Side-chain swaps in an antibody Fv against malonate decarboxylase acyl carrier protein

Target, malonate decarboxylase acyl carrier protein from Malonomonas rubra: MEGMLNELNFKFKSENPVDVVLPKHHYGVVGSGDLEVLLKKHELEGAVEIRVVSPVRGFDHVWEKVLEKVISDAEVGNVAIEINDNNATPVVVALRLAQALSEAKSAEQSVN

Starting Fv, with heavy (HC) and light (LC) chains each numbered sequentially: VH: QVQLQQSGPRLVRPSQTLSLTCAISGDSVSSSFTAWSWIRQSPSRGLEWLGRTIKISSWLDDYAVSVKSRITVNPDTSRNQFTLQLNSVTPEDTALYYCAREVFDKDSPNQPIDYWGQGTLVTVSS VL: QSALTQPASVSGSPGQSITISCTGTSSDVIYLNYVSWYQQHPDKAPKVLLYEVSKRPSGVSSRFSGSKSGNTASLTISGLQAEDQADYHCSSIGGDNSSVFGGGTKLTVL

The predicted pose of the binder on its target:
């Protein structure tokens, strides 16, 4: 599908997942070299589902490695995550997602 | 100001492990939004990035495909340094090795290498 | 491993402007928004001149400027001076998050 973005879907489950506090959380903007993250609390039997829309192809294994590490480190569950990527590097992905999850786990973030 | 000071052997025999150390002053190896990397330079291949480590929640490592099976970059927070280990070296690993800092801005996605160590010329020879 | 192509050498006379190109291949994912340029004098470590295509760190002369068009980034040095004689390297980020360097360009000031 030329001219269209690539879509990737992942599902991870941590050993002892903790729910996020915020029912919804939006982080970032889709600027060049960056990404936008939307988190939605969702009943997933402790799992995390991640949908990525990106112009980049052929690096699914890199996305999976980075996303799995961030989710495992955060120890979260029952969240659906949408990522709109505009050519972010995997390190930027990791930094932004970790930041978004940290904010979603804090009761104090949603109205700041 | 940030300074990176390298140490390690200058001669390593084939099949051995190359180990280099980079001591950091003026910054912390665990600083947010910084990555710590190794780069080597040879006449035949020019500058060649080898790998990096960065503290996010835990450490995230990235390695060049050409050395991925043989390389480890290890942070040492207690000594404020990081090391390169490159296993099973051959004469093709002869190069000038640099440690370096890559910076990321929390508000923008830049990744320049803004500080470099002094360089260590490592020869791999019998 | 040259996913980024640079001319091997360029030359110019004092006071002139010169441009060094850095071209990515269309077969690799290269994040051209992360192009950086490094200056390296003999027996010295490289020093960053530009990052994010055109951003200049504090302390770097405004004689150094950068741009990109398509798959090509360019470093321009205006008002060429003898001390600009050095090797110049471009770099960017690959889709696997590796850093990639060009082959380097030797600048001779005539």
């Amino acid at each position: 599908m030329e001219g269209m973005l690539n879509e990737l879907n992942f599902k991870f489950k941590s050993e002892n997942p903790v729910d996020v506090v915020l029912p919804k959380h939006h982080y970032g903007v889709v600027g060049s070299g960056d990404l936008e993250v939307l988190l939605k609390k969702h009943e997933l039997e402790g799992a995390v589902e991640i949908r990525v829309v990106s112009p980049v192809r052929g690096f699914d294994h890199v996305w999976e490695k980075v996303l799995e590490k961030v989710i495992s480190d955060a120890e979260v569950g029952n969240v659906a995550i949408e990522i709109n990527d505009n050519n972010a590097t995997p390190v930027v992905v990791a930094l932004r997602l970790a930041q978004a999850l940290s904010e979603a786990k804090s009761a104090e973030q949603s109205v700041n | 100001q940030v300074q990176l000071q390298q140490s390690g052997p200058r001669l390593v025999r084939p099949s051995q492990t190359l180990s280099l150390t980079c001591a950091i002053s003026g910054d912390s190896v665990s600083s947010s939004f910084t990555a710590w990397s190794w780069i080597r330079q040879s006449p035949s291949r020019g500058l060649e990035w080898l790998g990096r480590t960065i503290k996010i929640s835990s450490w995230l490592d990235d390695y060049a495909v050409s050395v991925k099976s043989r390389i480890t970059v290890n942070p040492d927070t207690s000594r404020n340094q990081f090391t390169l280990q490159l296993n099973s070296v051959t004469p093709e690993d002869t190069a000038l090795y640099y440690c370096a800092r890559e910076v990321f801005d929390k508000d923008s996605p830049n990744q320049p290498i803004d500080y470099w160590g002094q360089g260590t010329l490592v020869t791999v020879s019998s | 491993q040259s996913a980024l192509t640079q001319p091997a050498s360029v030359s110019g006379s004092p006071g002139q402007s010169i441009t060094i190109s850095c071209t990515g291949t269309s077969s690799d994912v290269i994040y051209l928004n992360y192009v950086s340029w490094y200056q390296q004098h003999p027996d010295k470590a490289p020093k960053v001149l530009l990052y994010e295509v055109s951003k200049r760190p504090s302390g770097v002369s405004s004689r150094f400027s950068g741009s990109k068009s398509g798959n090509t980034a360019s470093l321009t040095i205006s008002g060429l001076q003898a001390e600009d004689q050095a090797d110049y390297h471009c770099s960017s980020i690959g889709g696997d998050n590796s850093s990639v360097f060009g082959g380097g360009t030797k600048l001779t000031v005539l």

All structures and binding effects here are computed predictions, not measurements.

1. HC Phe104Ile + HC Asp107Gln. Phe104 rests on target Val91 and Leu95, while Asp107 grazes target Arg96. Carrying these swaps, the binder is predicted to bind less well than the start, which remains the running best. No reliable pose emerges. Isoleucine may cover the hydrophobic patch less fully than a ring, but the swaps cannot be judged separately.

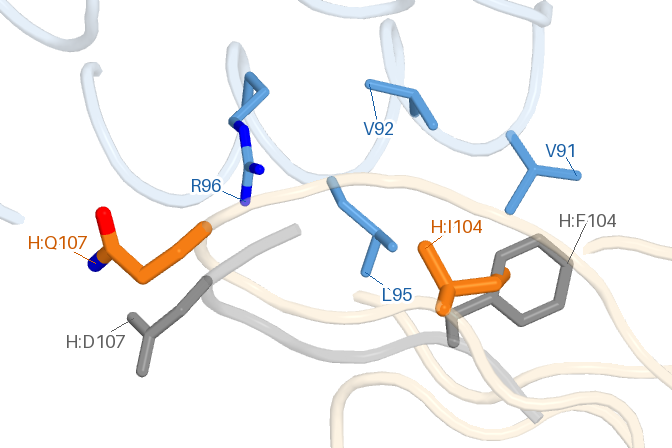
HC Phe104Ile + HC Asp107Gln, old side chains gray and new ones orange, with target Val91, Val92, Leu95 and Arg96 in blue. The close-ups each come from a single predicted structure, whose polar contacts are dashed; the text follows the consensus of the predictions, so the two can differ.

2. HC Ile56Leu + HC Gln111Ile. Ile56 sits against Ala94 and Leu95 on a target helix, and Gln111 hydrogen-bonds to target Thr89. Predicted binding is greatly diminished. The pose is uncertain, but an isoleucine side chain cannot make glutamine's hydrogen bond, which may contribute.

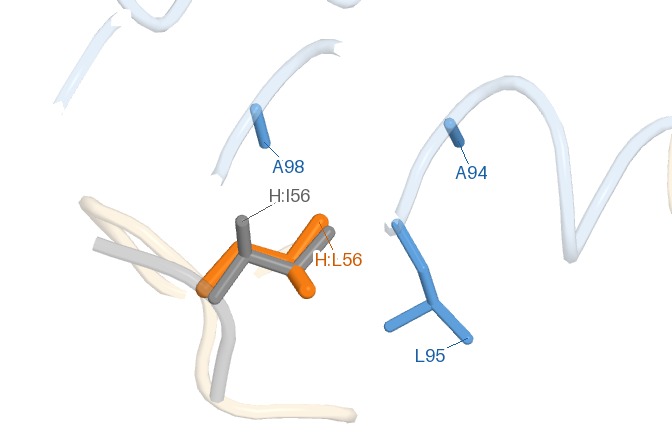
HC Ile56Leu with target Ala94, Leu95 and Ala98, the old binder overlaid on the new pose.

3. HC Ser58Arg. This CDR-H2 serine hydrogen-bonds to target Lys69 and Asp73. The expected effect on affinity is strongly detrimental. The binder cannot be placed with confidence. Arginine is probably too long for a site that suits a small hydroxyl, and its charge may repel target Lys69.

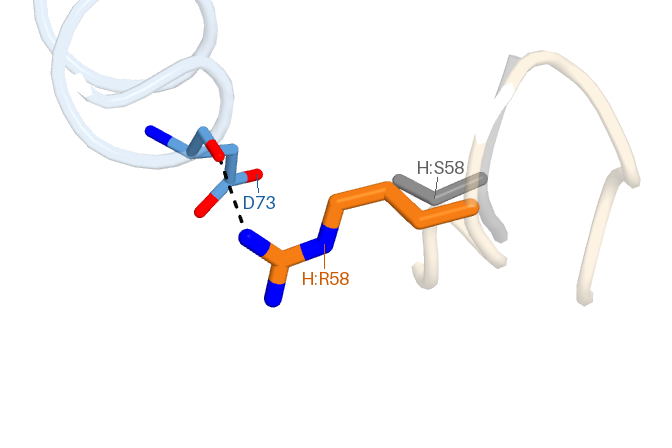
HC Ser58Arg with target Asp73, the old binder overlaid on the new pose.

4. HC Pro109Gln + LC Asp96Met. Pro109, in CDR-H3, lies against target Gly33 and Val92, and Asp96, in CDR-L3, against target Phe59. The variant is predicted to underperform the running best. Without a dependable pose, the cause stays open.

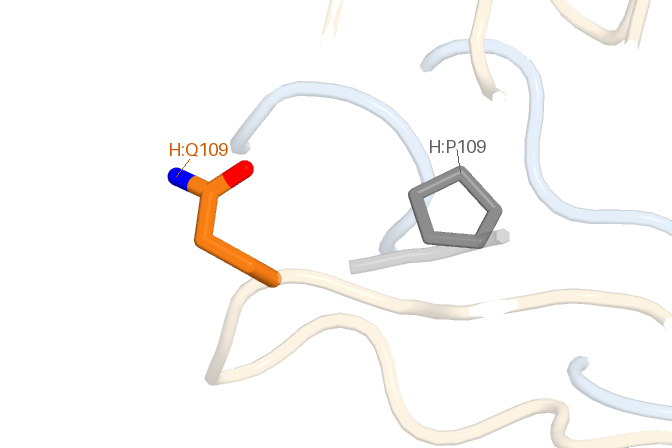
HC Pro109Gln, the old binder overlaid on the new pose, with no target residue near enough to draw.

5. HC Ser58Tyr + LC Asn97Trp. Ser58 bonds to target Lys69 and Asp73, and Asn97 touches target Pro90. Modeling suggests that the binder loses much of its affinity. Its placement is unresolved, and either large aromatic could plausibly crowd a site built around a small polar residue.

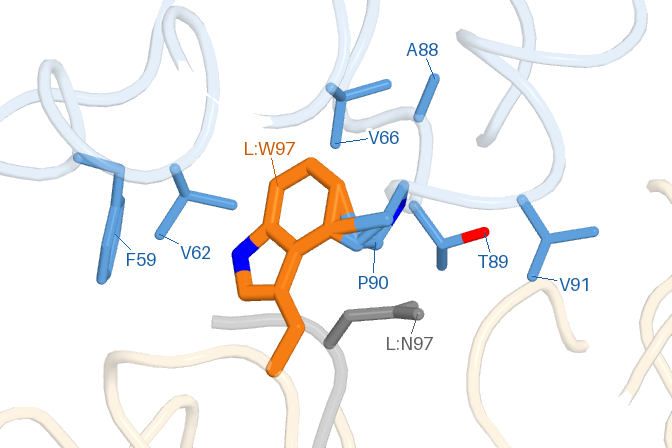
LC Asn97Trp among target Phe59, Val62, Val66 and Pro90.

6. HC Pro109Ser + LC Asn97Ser. Pro109 contacts target Gly33 and Val92, and Asn97 contacts target Pro90. With this pair, predicted binding is greatly improved, and the variant becomes the running best. HC Ser109 keeps the Val92 contact and hydrogen-bonds to target Asp34, while LC Ser97 stays on Pro90. LC Tyr34 moves its hydrogen bond from the target backbone at Gly33 to that at Asn87. Exchanging rigid proline for a hydrogen-bond donor may help CDR-H3 settle, though neither swap is isolated.

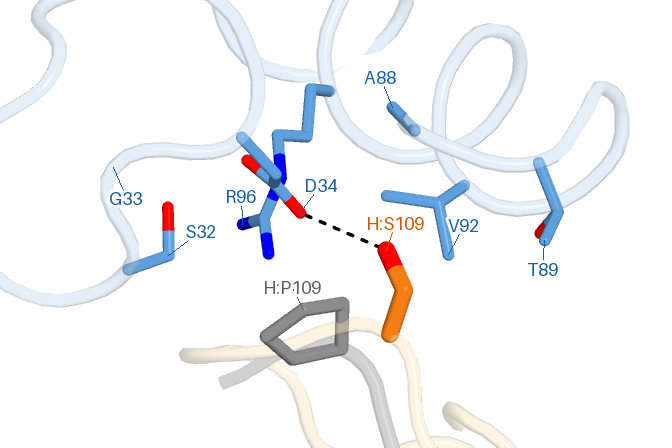
HC Pro109Ser with target Gly33, Asp34, Thr89 and Val92.

7. LC Tyr31Ile. This CDR-L1 tyrosine spans target loop residues Val56, Asn87 and Thr89. Computed binding is about preserved, and the running best keeps tyrosine. Isoleucine touches only Asn87. LC Ser97 leaves target Pro90, and HC Asp61 loses a backbone hydrogen bond to target Lys65. The ring's wider reach appears dispensable here.

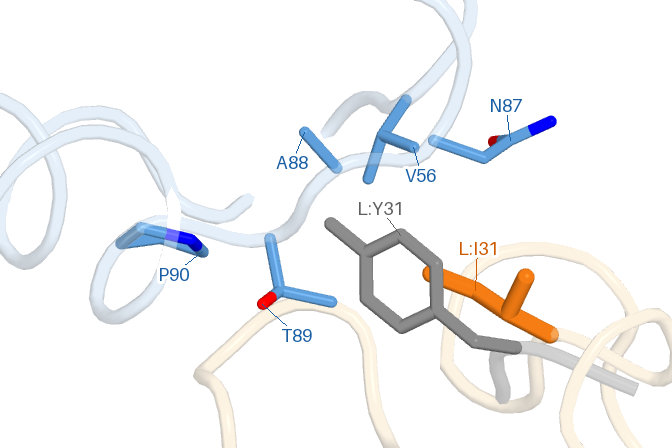
LC Tyr31Ile with target Val56, Asn87 and Thr89.

8. LC Asp96Tyr. The aspartate leans on target Phe59. The modeled effect on affinity is severely detrimental. Tyrosine meets target His61 instead and the pose shifts: HC Ser57 and Ser58 lose contacts with target Asp73, and HC Leu60 leaves target Lys69. Accommodating the ring seems to pull CDR-H2 out of position.

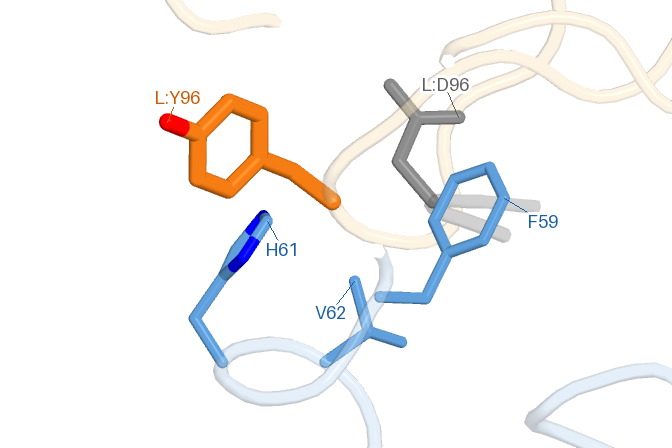
LC Asp96Tyr with target Phe59, His61 and Val62.

9. HC Phe33Ser + LC Tyr31Asn. Phe33, in CDR-H1, touches target Leu95, and Tyr31 covers target Val56, Asn87 and Thr89. This binder is expected to fall short of the running best. HC Ser33 only brushes Leu95, and LC Asn31 bonds to the Asn87 backbone. LC Tyr34 loses its own bond there, and HC Ser109 trades target Asp34 for the Gly33 backbone. The rearranged polar network may fit less well.

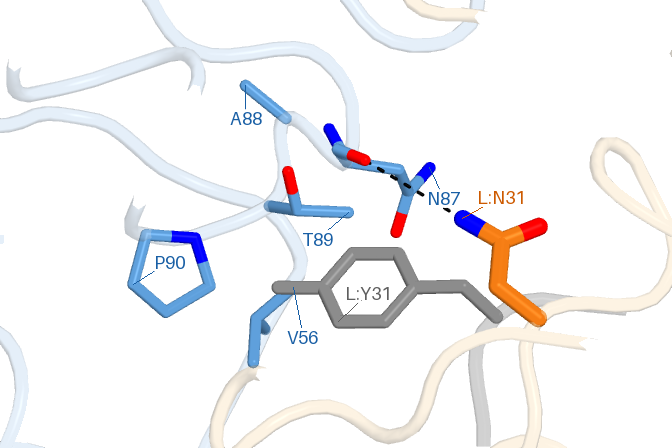
LC Tyr31Asn with target Val56, Asn87 and Thr89.

10. HC Ser58Glu + LC Asp28Trp. Ser58 bonds to target Lys69 and Asp73, while Asp28 has no stable contact. Modeling suggests a loss of affinity. LC Trp28 reaches target Phe59, but HC Glu58 merely rests against Asp73, without serine's hydrogen bonds. Losing those bonds and pairing two acids probably outweighs the added packing.

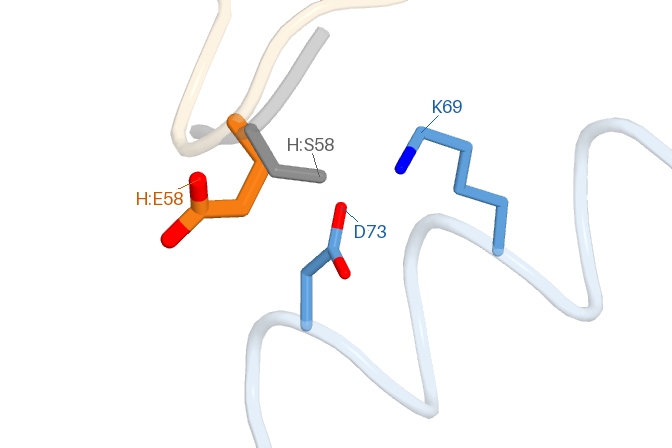
HC Ser58Glu with target Lys69 and Asp73.

11. LC Tyr31Leu + LC Gly95Ile. Tyr31 lies on target Val56, Asn87 and Thr89, and Gly95, in CDR-L3, skims target Phe59, Val62 and Pro90. Carrying both swaps, the binder is impaired in predicted binding. It adopts a different pose, with LC Leu31 on target Val62 and Pro90 and LC Ile95 on target Lys65 and Lys69. This suggests the pair fits the previous arrangement poorly.

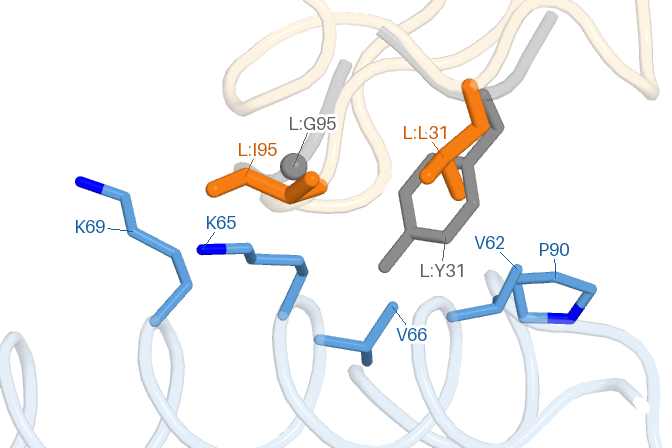
LC Tyr31Leu + LC Gly95Ile with target Val62, Lys65, Lys69 and Pro90, the old binder overlaid on the new pose.

12. HC Phe104Leu + HC Lys106Asp. Phe104 covers target Val91 and Leu95, and the Lys106 backbone bonds to target Arg96. Modeled binding is diminished. Both new residues keep those contacts and CDR-H3 gains others, but CDR-H2 loses links to target Asp73 and Lys65. The local contacts do not explain the decline, though the distant losses might.

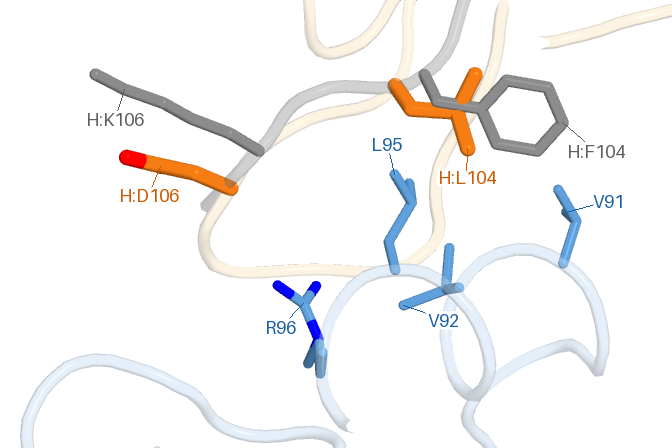
HC Phe104Leu + HC Lys106Asp with target Val91, Leu95 and Arg96.

13. HC Ser57Arg + HC Ser109Tyr. Ser57 touches target Asp73, while Ser109 bonds to target Asp34 and touches Val92. The predicted effect on affinity is heavily detrimental. HC Arg57 bonds to the Asp73 backbone but approaches target Lys105. HC Tyr109 lies against target Asp34, Ala88 and Val92 without a hydrogen bond. Repulsion between the positive charges and the added bulk may both contribute.

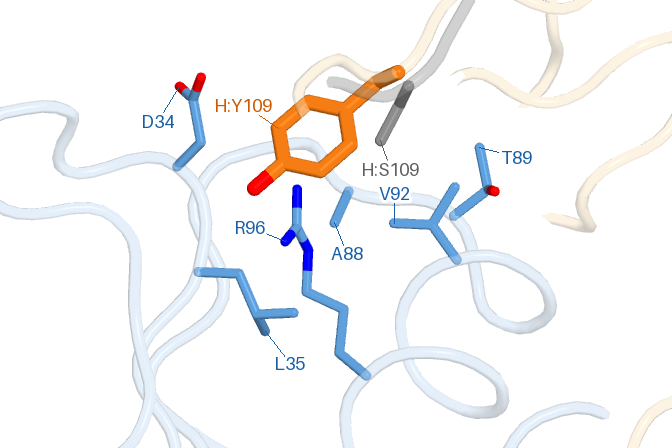
HC Ser109Tyr with target Asp34, Ala88 and Val92.

14. HC Phe33Asp + HC Ser109Tyr. Phe33 rests on target Leu95, and Ser109 engages target Asp34 and Val92. The variant roughly matches the running best in predicted binding and is not kept. HC Asp33 grazes target Leu95 and Gln99, while HC Tyr109 hydrogen-bonds to target Asp34 and Arg96. CDR-H2 loses backbone bonds to target Asp73 and Lys65, so gains and losses may cancel.

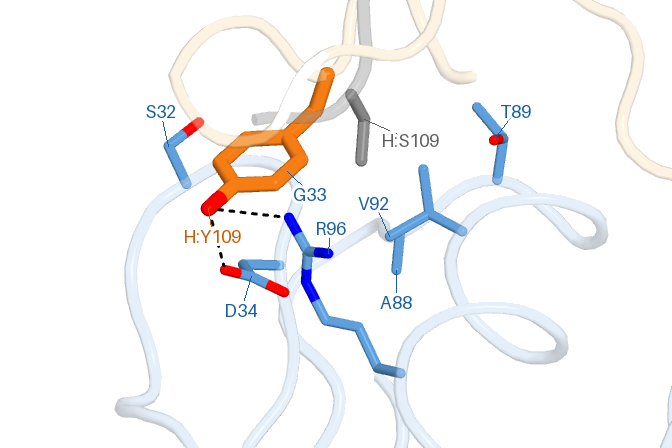
HC Ser109Tyr with target Gly33, Asp34, Val92 and Arg96.

15. HC Phe33Asp. The ring that touches target Leu95 is now replaced on its own. Modeling suggests that the binder gains affinity, and it becomes the running best. Aspartate makes no lasting contact. HC Ser109 bonds to the target Gly33 backbone instead of Asp34, and LC Tyr34 also meets Gly33. These contacts do not clearly explain the gain, but the result implies that HC Tyr109 offsets it in variant 14.

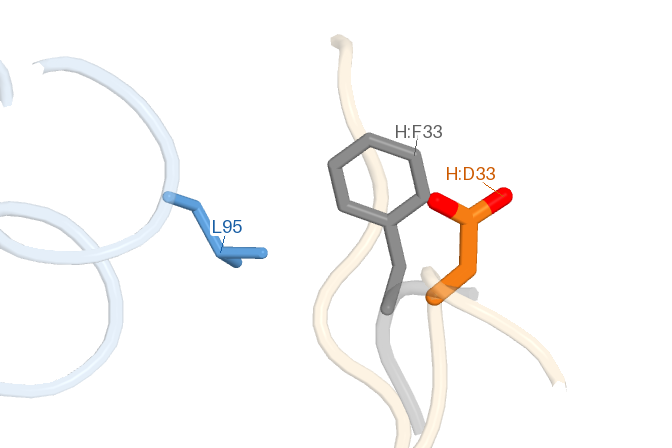
HC Phe33Asp with target Leu95.

16. LC Tyr31Met + LC Gly95Val. Tyr31 covers target Val56, Asn87, Ala88 and Thr89, and Gly95 lightly touches target Phe59, Val62 and Pro90. With these swaps, computed binding is greatly impaired. LC Val95 reaches Phe59, but LC Met31 keeps only Thr89. HC Ser58 loses bonds to target Lys69 and Asp73, and HC Lys68 nears the like-charged target Lys65. The light-chain changes appear to disturb the heavy chain's fit.

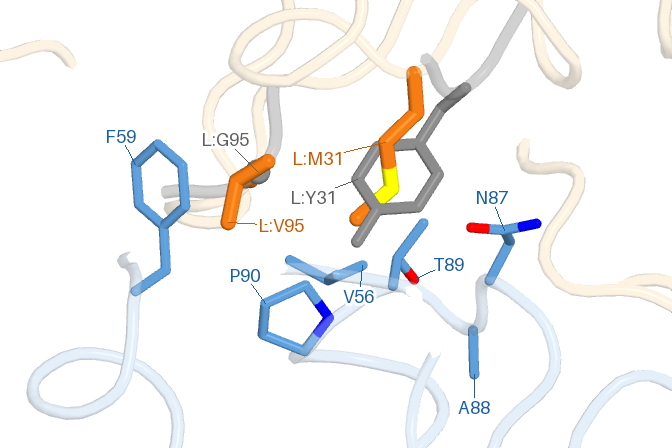
LC Tyr31Met + LC Gly95Val with target Val56, Phe59, Asn87 and Thr89.

17. LC Ile30Val + LC Gly95Tyr. Ile30 has no stable target contact, and Gly95 skims target Phe59, Val62 and Pro90. The variant is predicted to outbind the running best and replaces it. LC Val30 remains uninvolved, while LC Tyr95 settles against target Val56 and Phe59, and HC Phe104 extends to target Val92. Aromatic packing on the hydrophobic loop is the likelier cause, although neither swap is tested alone.

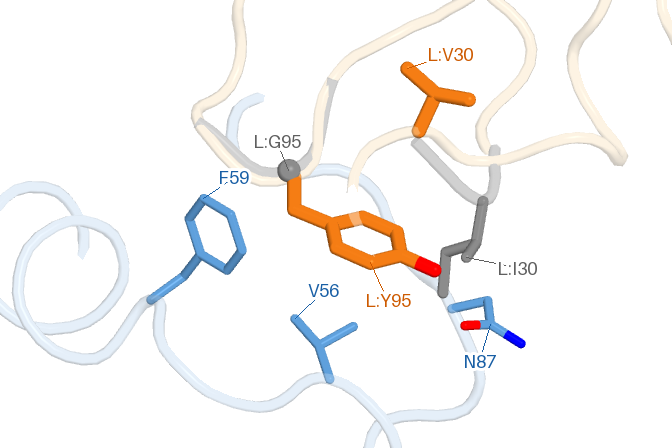
LC Ile30Val + LC Gly95Tyr with target Val56, Phe59 and Asn87.

Variant 17 is the overall best, carrying HC Phe33Asp + HC Pro109Ser + LC Ile30Val + LC Gly95Tyr + LC Asn97Ser. Its interface is confidently modeled, and its predicted binding is far better than the start's.

Final sequence: VH: QVQLQQSGPRLVRPSQTLSLTCAISGDSVSSSDTAWSWIRQSPSRGLEWLGRTIKISSWLDDYAVSVKSRITVNPDTSRNQFTLQLNSVTPEDTALYYCAREVFDKDSSNQPIDYWGQGTLVTVSS VL: QSALTQPASVSGSPGQSITISCTGTSSDVVYLNYVSWYQQHPDKAPKVLLYEVSKRPSGVSSRFSGSKSGNTASLTISGLQAEDQADYHCSSIGYDSSSVFGGGTKLTVL

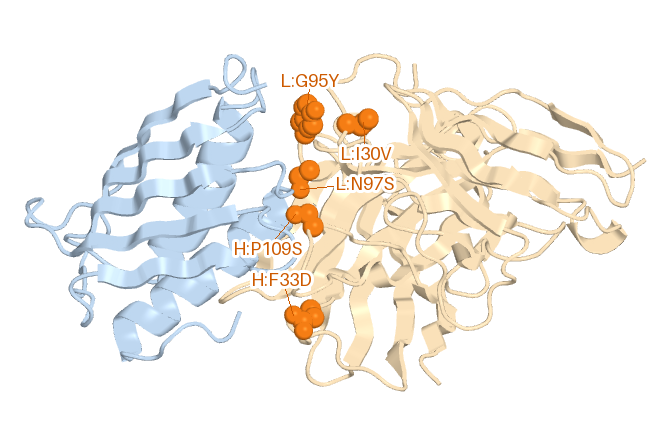
The final complex, target pale blue and binder pale orange, with side chains that differ from the start as orange spheres.

Against this target, the predictions favor small polar residues at the hydrogen-bonding sites. HC Ser58 holds target Lys69 and Asp73, and every variant replacing it fares worse. HC Ser109 bonds to target Asp34 and the Thr89 backbone in the final model, though its benefit cannot be separated from that of LC Ser97 beside target Pro90. Further polar links join HC Gln111 to target Thr89, LC Tyr34 to the target Asn87 backbone, the CDR-H3 backbone to target Arg96, and acidic HC Asp62 to target Lys65.

The favored design covers the target helix around Val91 and Leu95 with hydrophobic HC Ile54, Ile56 and Phe104, yet nearby HC 33 does better as aspartate than as phenylalanine. Target Val56 and Phe59 accept an aromatic at LC 95 with LC Tyr31 retained, although isoleucine at LC 31 is tolerated as a lone swap.

The predictions argue against long or bulky residues at HC 58 and LC 96, tyrosine at HC 109 and, less certainly, positive charge near the target's lysines. New contacts seldom help when they come at the expense of CDR-H2's hold on target Lys65, Lys69 and Asp73.